Reading a minibinder interface one side chain at a time

A methionine in a surface loop sits amid this binding site, with hydrophobic side chains, aspartates and an arginine for neighbours. It belongs to the target, a Mut7-C RNAse domain-containing protein from Halobacteria.

Target sequence: MGRRFFLDVMLGSLSTYLRMCGYDAAYALDRGVEADDAILELAGTEDRTLVTRDVQLAERADDAFLIESLDVRDQLRELRNDGVNLSLSEPARCSSCNGKLVRDDGPAPDHAPDGKPVWRCRDCGKRFWKGSHWESVERTLSEL

Starting minibinder, 87 residues: MSFDERLLRRLRRLLALLPGGEFDAMEFLDKLEAAALEELDIDTGGGSYGERRARQFAFFATFRAAMKEQEDMTEEELIAYLKARYQ

Computed backbone of the complex, before any changes:
Amino acid sequence: MGRRFFLDVMLGSLSTYLRMCGYDAAYALDRGVEADDAILELAGTEDRTLVTRDVQLAERADDAFLIESLDVRDQLRELRNDGVNLSLSEPARCSSCNGKLVRDDGPAPDHAPDGKPVWRCRDCGKRFWKGSHWESVERTLSEL
Amino acid sequence: MSFDERLLRRLRRLLALLPGGEFDAMEFLDKLEAAALEELDIDTGGGSYGERRARQFAFFATFRAAMKEQEDMTEEELIAYLKARYQ
């Protein structure tokens, strides 16, 4: 069981990358959570590491990781230096909503490449495949 | 210059650096997020903590909604859309 995260509002890009790496990564805007107390309660009750650039919020959380960098590649390096494994594997988490992905053996989506496996999010229905976007993320992670 | 004007200038600079071919929409939006974070850090000398927090939430809610809608837009469409949202 991998580490579970709660990403503060300013870390939307980081949440996307973590989901592509297979992590259960909740994101504050997806949950409609703004107030500090609500963020702390939700992260705590769901046993998630709160990831934030807000020093005061991080100090209040039982389990937090303070992100100091502005650029998402440097943010990923900060997590890796803390021992978070950042590798792409089989698509497991929806980068859009954090839902679990399942293989989709139905008719290929209009823009899906021929012959490539397709996954579908159980929660939002969005479809994914290992296309140029996936390859771009692979390159970004290899260059960390 | 106001926060919104500085952010719009950063957005336009990033858009000018989008040649066909090398940046995908995700990389562009990652860089825009970094620019917005930098402008928010510079602007943090004013306002109460609660006011700054609400501004962060409102900006990133708008920004992430725009990101979901922009995956297939041309450069011109993206510029026009983002200018309309950040006026």

Every structure and every effect on binding described here comes from computation, not experiment. Each candidate is compared with its parent, the best design so far. Substitutions are always in the binder.

Q: Ala34 in helix 2 grazes target Leu70 and Asp71, and Arg64 in helix 3 rests on target Gly12 and Leu29. How does Ala34Leu + Arg64Met affect predicted binding?

A: It falls sharply, and no reliable binding pose emerges. Crowding by leucine or loss of the arginine could be responsible.

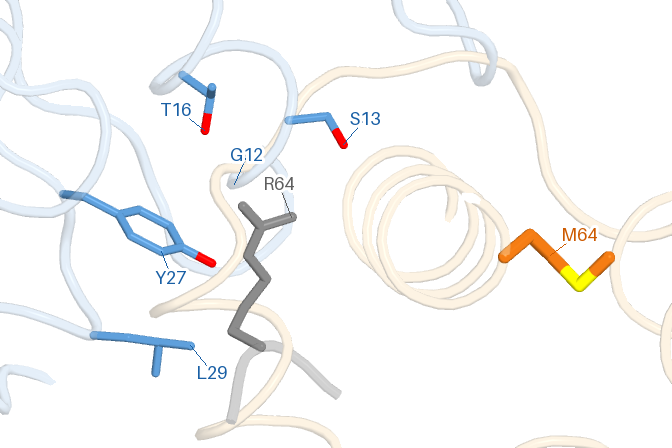
Arg64Met, overlaid on the parent's pose, with the old side chain gray, the new one orange and target Gly12, Ser13, Thr16, Tyr27 and Leu29 blue. The close-ups each come from a single predicted structure, whose polar contacts are dashed; only those that persist from model to model count as bonds in the text.

Q: Leu37 in helix 2 lies against target Met10, Arg53 and Leu70. Does Leu37Tyr + Arg64Lys, which also replaces the arginine beside target Leu29, leave binding intact?

A: No, predicted binding is badly impaired, and the binder's placement becomes uncertain. Lysine keeps the charge, so tyrosine's bulk or arginine's particular shape may matter.

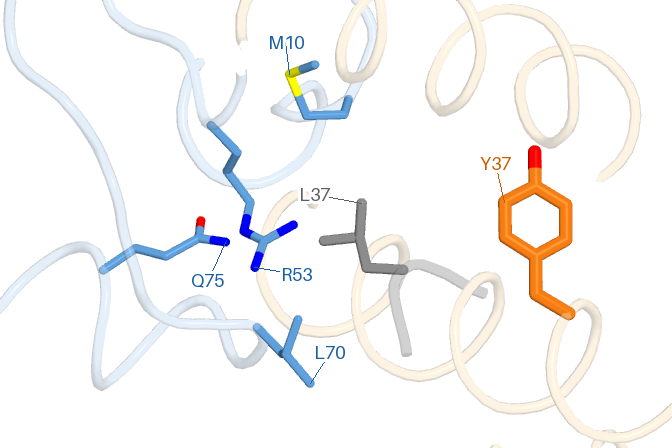
Leu37Tyr, overlaid on the parent's pose, with target Met10, Arg53 and Leu70.

Q: Pro19 in helix 1 has no lasting target contact, while Leu37 sits against target Met10, Arg53 and Leu70. Does Pro19Ile + Leu37Asn leave binding unchanged?

A: No, predicted binding rises greatly, and this becomes the parent. Ile19 stays off the target. Asn37 still touches target Met10 and now hydrogen bonds to its backbone. Loops often leave backbone groups free for an amide to pair with, so asparagine is the likelier contributor, though neither substitution is tested alone.

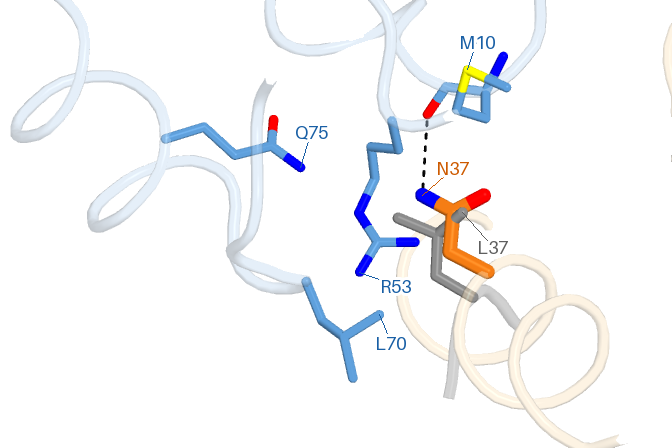
Leu37Asn with target Met10, Arg53 and Leu70.

Q: Asn37 bonds to the backbone of target Met10, a residue that binder Leu40 only brushes. Does Asn37Met + Leu40Met make a better or a worse binder?

A: A worse one, by prediction. Met37 touches target Met10 and Leu70, and Met40 finds no steady partner. The added hydrophobic contact apparently fails to repay the lost hydrogen bond.

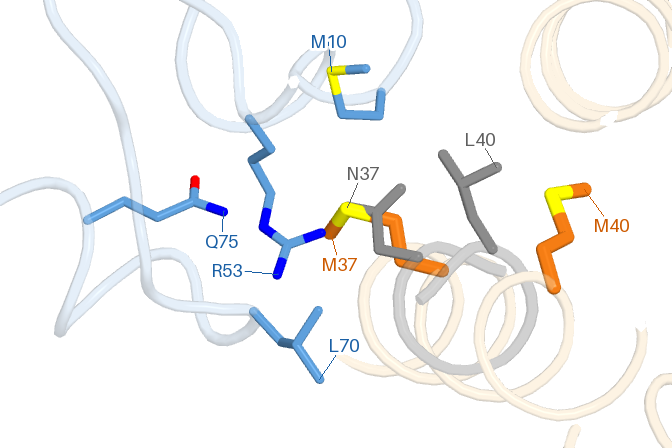
Asn37Met + Leu40Met with target Met10, Arg53 and Leu70.

Q: In helix 2, Asp30 hydrogen bonds to target Ser13 and touches target Val72, while Asn37 holds the target's Met10 backbone. Should we expect Asp30Leu + Asn37Phe to change binding?

A: Yes, the prediction is much worse, with no dependable pose. Both new side chains are larger and nonpolar, probably stranding the target's hydrogen-bonding groups.

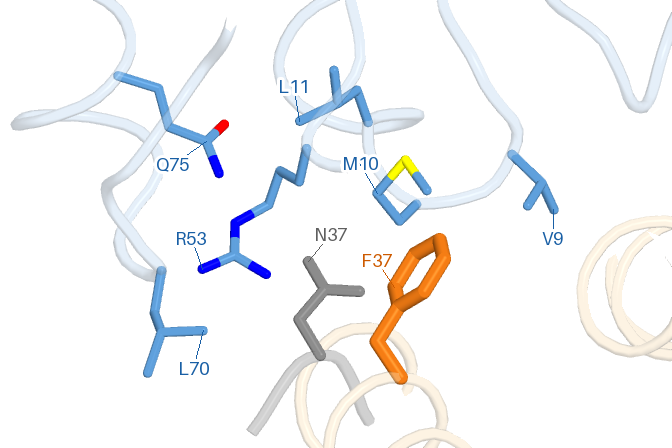
Asn37Phe, overlaid on the parent's pose, with target Val9, Met10, Leu11, Arg53 and Leu70.

Q: Asp41 in helix 2 forms a salt bridge with target Arg53, and Ala61 in helix 3 just reaches target Leu29. Gain, loss or no change from Asp41Asn + Ala61Gly?

A: A predicted loss. Neutral Asn41 only skims target Arg53 and Leu70, while Gly61 keeps a faint contact with target Leu29. The missing salt bridge is a likely cause, and glycine may also loosen the helix.

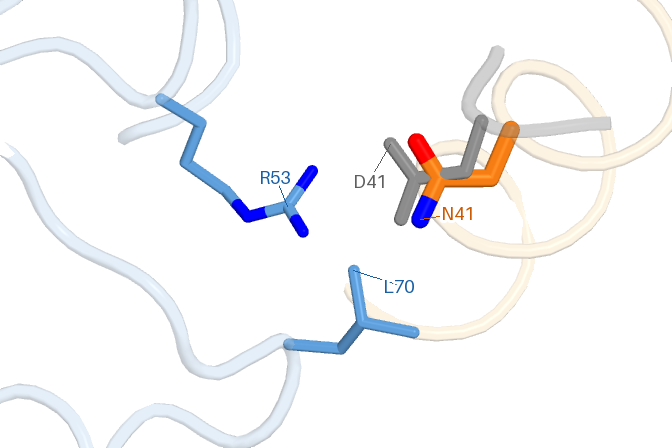
Asp41Asn with target Arg53 and Leu70.

Q: Glu33 in helix 2 lies along target Met10, Leu11 and Gly12, hydrogen bonding to the target's Gly12 and Ser13 backbone and Ser13 side chain. Binder Asn37 holds the neighbouring backbone. What does Glu33Asp + Asn37Leu do?

A: Computed binding strength drops steeply. The shorter Asp33 keeps the hydrogen bonds but leaves target Met10 and Leu11. Leu37 regains its old contacts without the backbone bond. Together they plausibly weaken the grip on this loop.

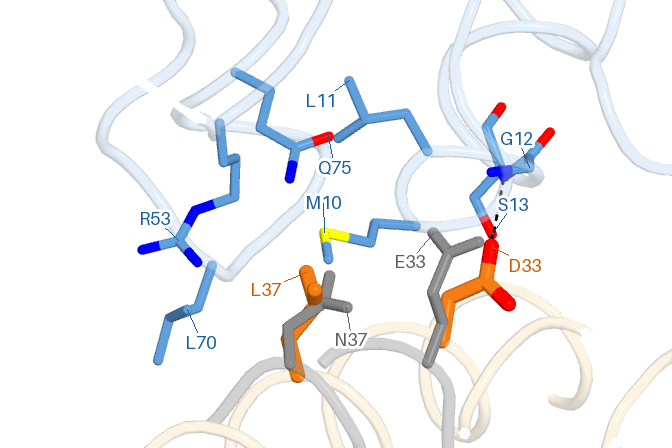
Glu33Asp + Asn37Leu with target Met10, Leu11, Gly12, Ser13, Arg53 and Leu70.

Q: Binder Asn37 and Asp41 pair with the target's Met10 backbone and Arg53, respectively. Does Asn37Leu + Asp41Glu leave binding intact?

A: No, it impairs predicted binding. Glu41 preserves the salt bridge, and Leu37 rests on target Met10 and Leu70. Suspicion again falls on the lost hydrogen bond, although binder Arg53 also loses its bridge to target Asp8.

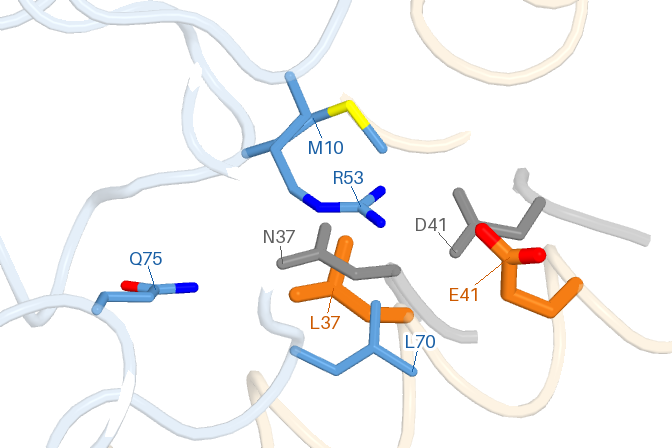
Asn37Leu + Asp41Glu with target Met10, Arg53 and Leu70.

Q: Ala54 in helix 3 makes glancing contact with target Glu34. Does Ala54Lys leave binding unchanged?

A: No, modelled binding goes down. Lys54 leans on that glutamate without forming a salt bridge, and binder Arg53 loses its hydrogen bond to the glutamate's backbone. The lysine may disturb its positively charged neighbour.

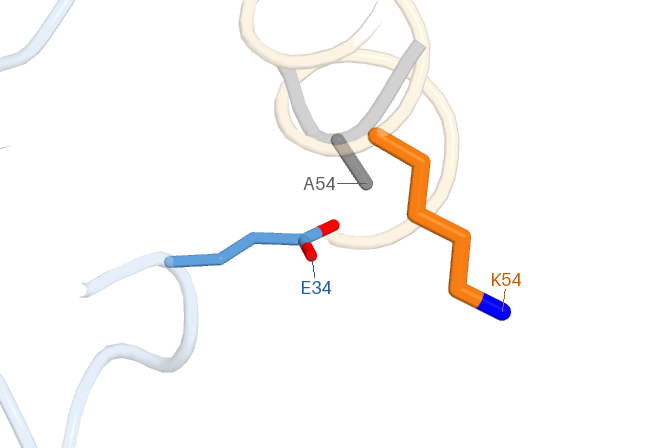
Ala54Lys with target Glu34.

Q: Binder Asn37 bonds to target Met10, and binder Ala61 lightly touches target Leu29. Is Asn37Phe + Ala61Val a better or a worse binder?

A: A far worse one in the prediction, with no convincing placement. Phenylalanine cannot make the backbone bond, and branched valine is less comfortable in a helix, so either could contribute.

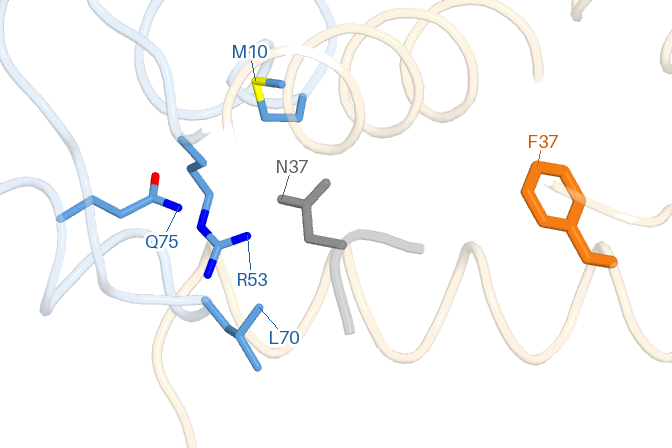
Asn37Phe, overlaid on the parent's pose, with target Met10, Arg53 and Leu70.

Q: In this parent, Arg64 lies across target Tyr27 and Leu29 and forms a salt bridge with target Asp30. Should we expect Arg64Ile to preserve binding or change it?

A: Change it, greatly for the worse, in a prediction that yields no trustworthy pose. This site seems to need arginine's reach and charged tip, both of which isoleucine lacks.

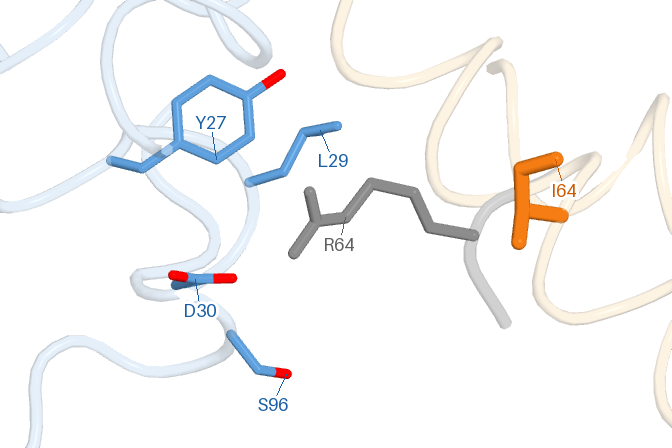
Arg64Ile, overlaid on the parent's pose, with target Tyr27, Leu29, Asp30 and Ser96.

Q: Phe57 in helix 3 covers target Val9, Ala28, Leu29, Gly32, Val33 and Glu34. Gain, loss or no change from Phe57Asp?

A: A large predicted loss, leaving the binder without a settled position. Aspartate removes the broad ring and puts negative charge on a mostly hydrophobic patch beside a glutamate, probably a double penalty.

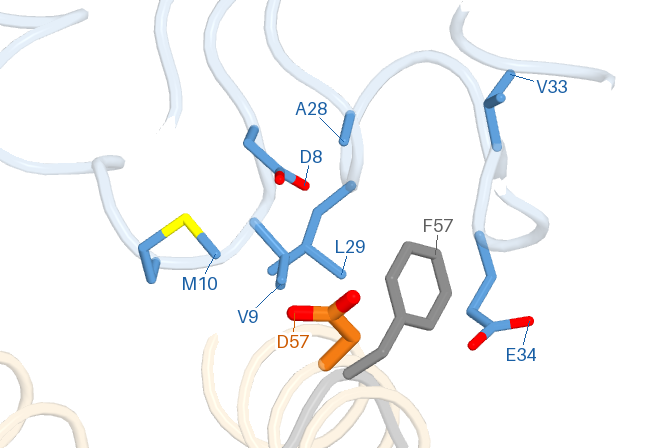
Phe57Asp, overlaid on the parent's pose, with target Val9, Ala28, Leu29, Val33 and Glu34.

Q: Arg13 in helix 1 makes no persistent target contact. What is the impact of Arg13Glu?

A: Predicted binding strength increases, and the substitution is carried forward. Glu13 also stays clear of the target, so contacts do not explain the gain. It might ease repulsion within an arginine-rich helix.

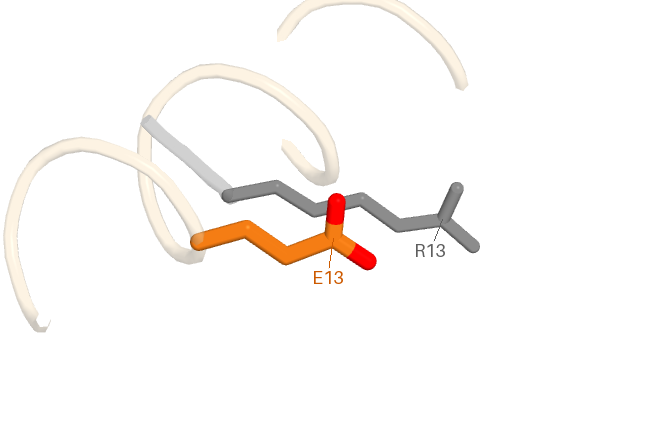
Arg13Glu, with the parent overlaid on the new pose and no target residue close enough to draw.

Q: Neither Arg52 nor Lys68, both in helix 3, steadily touches the target. Does Arg52Met + Lys68His leave binding intact?

A: No, computed binding suffers badly. Met52 stays off the target, while His68 gains a hydrogen bond to target Ser96. The contacts offer no explanation for the decline.

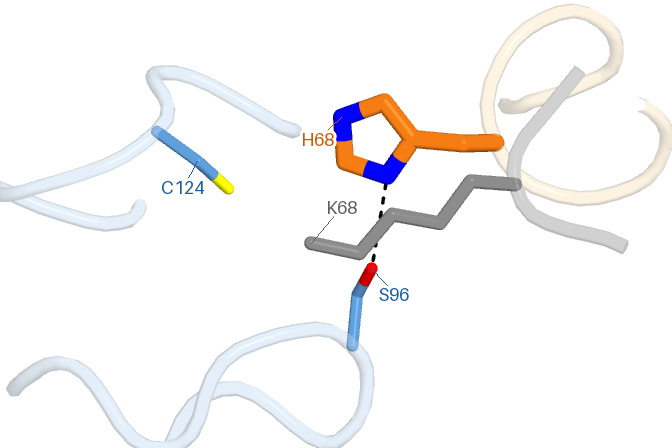
Lys68His with target Ser96 and Cys124, the parent overlaid on the new pose.

Q: Phe23 in a binder loop and Leu29 in helix 2 likewise lack steady target contacts. Does Phe23Ile + Leu29Lys leave binding unchanged?

A: No, predicted binding goes up, making this the parent. Ile23 remains out of contact, and Lys29 just grazes target Ser13. Farther away, binder Arg64 and Lys68 gain hydrogen bonds to the target's Ser96 backbone, though Arg64 also nears the like-charged target Arg19. The benefit may come indirectly, from a shift in seating.

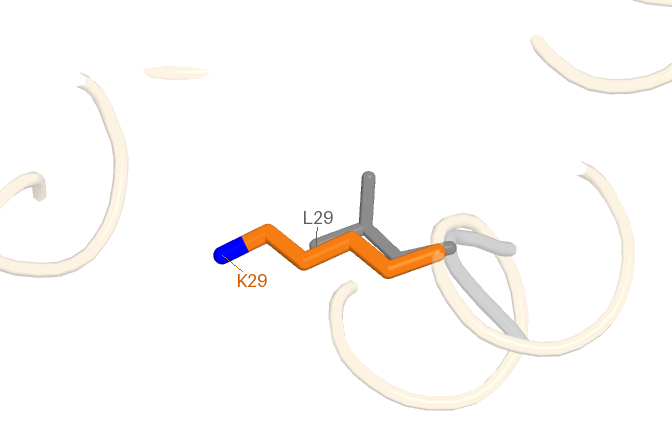
Leu29Lys, with no target residue close enough to draw.

Q: Binder Lys29 and Arg52 now skim target Ser13 and Gln56, respectively. Does Lys29Leu + Arg52Ile make a better or a worse binder?

A: A much worse one, as modelled. Leu29 still brushes target Ser13, Ile52 has no steady contact, and binder Phe57 shifts off target Val9 and Ala28. Both candidates with a hydrophobic residue at 52 fare poorly, suggesting a supporting role for arginine, but neither isolates it.

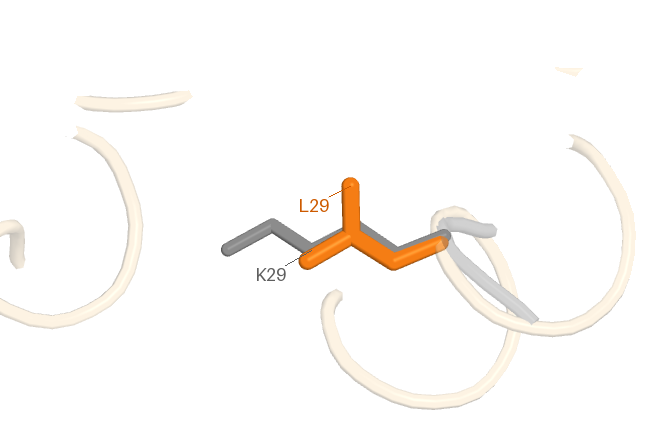
Lys29Leu, with no target residue near enough to show.

The best design overall carries Arg13Glu + Pro19Ile + Phe23Ile + Leu29Lys + Leu37Asn and is predicted to bind far better than the start.

Its sequence: MSFDERLLRRLRELLALLIGGEIDAMEFKDKLEAAANEELDIDTGGGSYGERRARQFAFFATFRAAMKEQEDMTEEELIAYLKARYQ

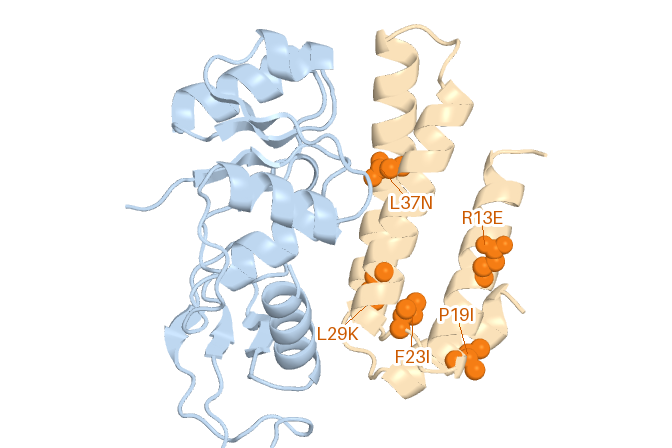
The final complex, with the target pale blue, the binder pale orange and side chains that differ from the start as orange spheres.

The predictions favor a largely polar face on binder helix 2. Asn37 meets the target's Met10 backbone, Glu33 its Gly12 and Ser13 backbone, Asp30 its Ser13 and Tyr17, and Asp41 its Arg53. The evidence for each comes from paired substitutions.

On helix 3, single substitutions support aromatic Phe57 over the target's Val9 and Leu29 patch, long, charged Arg64 reaching target Asp30, and small Ala54. Binder Tyr49 and Arg53 engage the target's aspartates, and binder Phe60 covers target Val9 and Met10, though these three are never varied. Away from the main contacts, the predictions favor Glu13 and the pairing of Ile23 with Lys29.

They argue against charge at binder position 57, a short hydrophobic residue at 64 and lysine at 54. Less directly, they disfavor hydrophobic replacements for Arg52 and any trade of Asn37's backbone hydrogen bond for a greasy or aromatic side chain.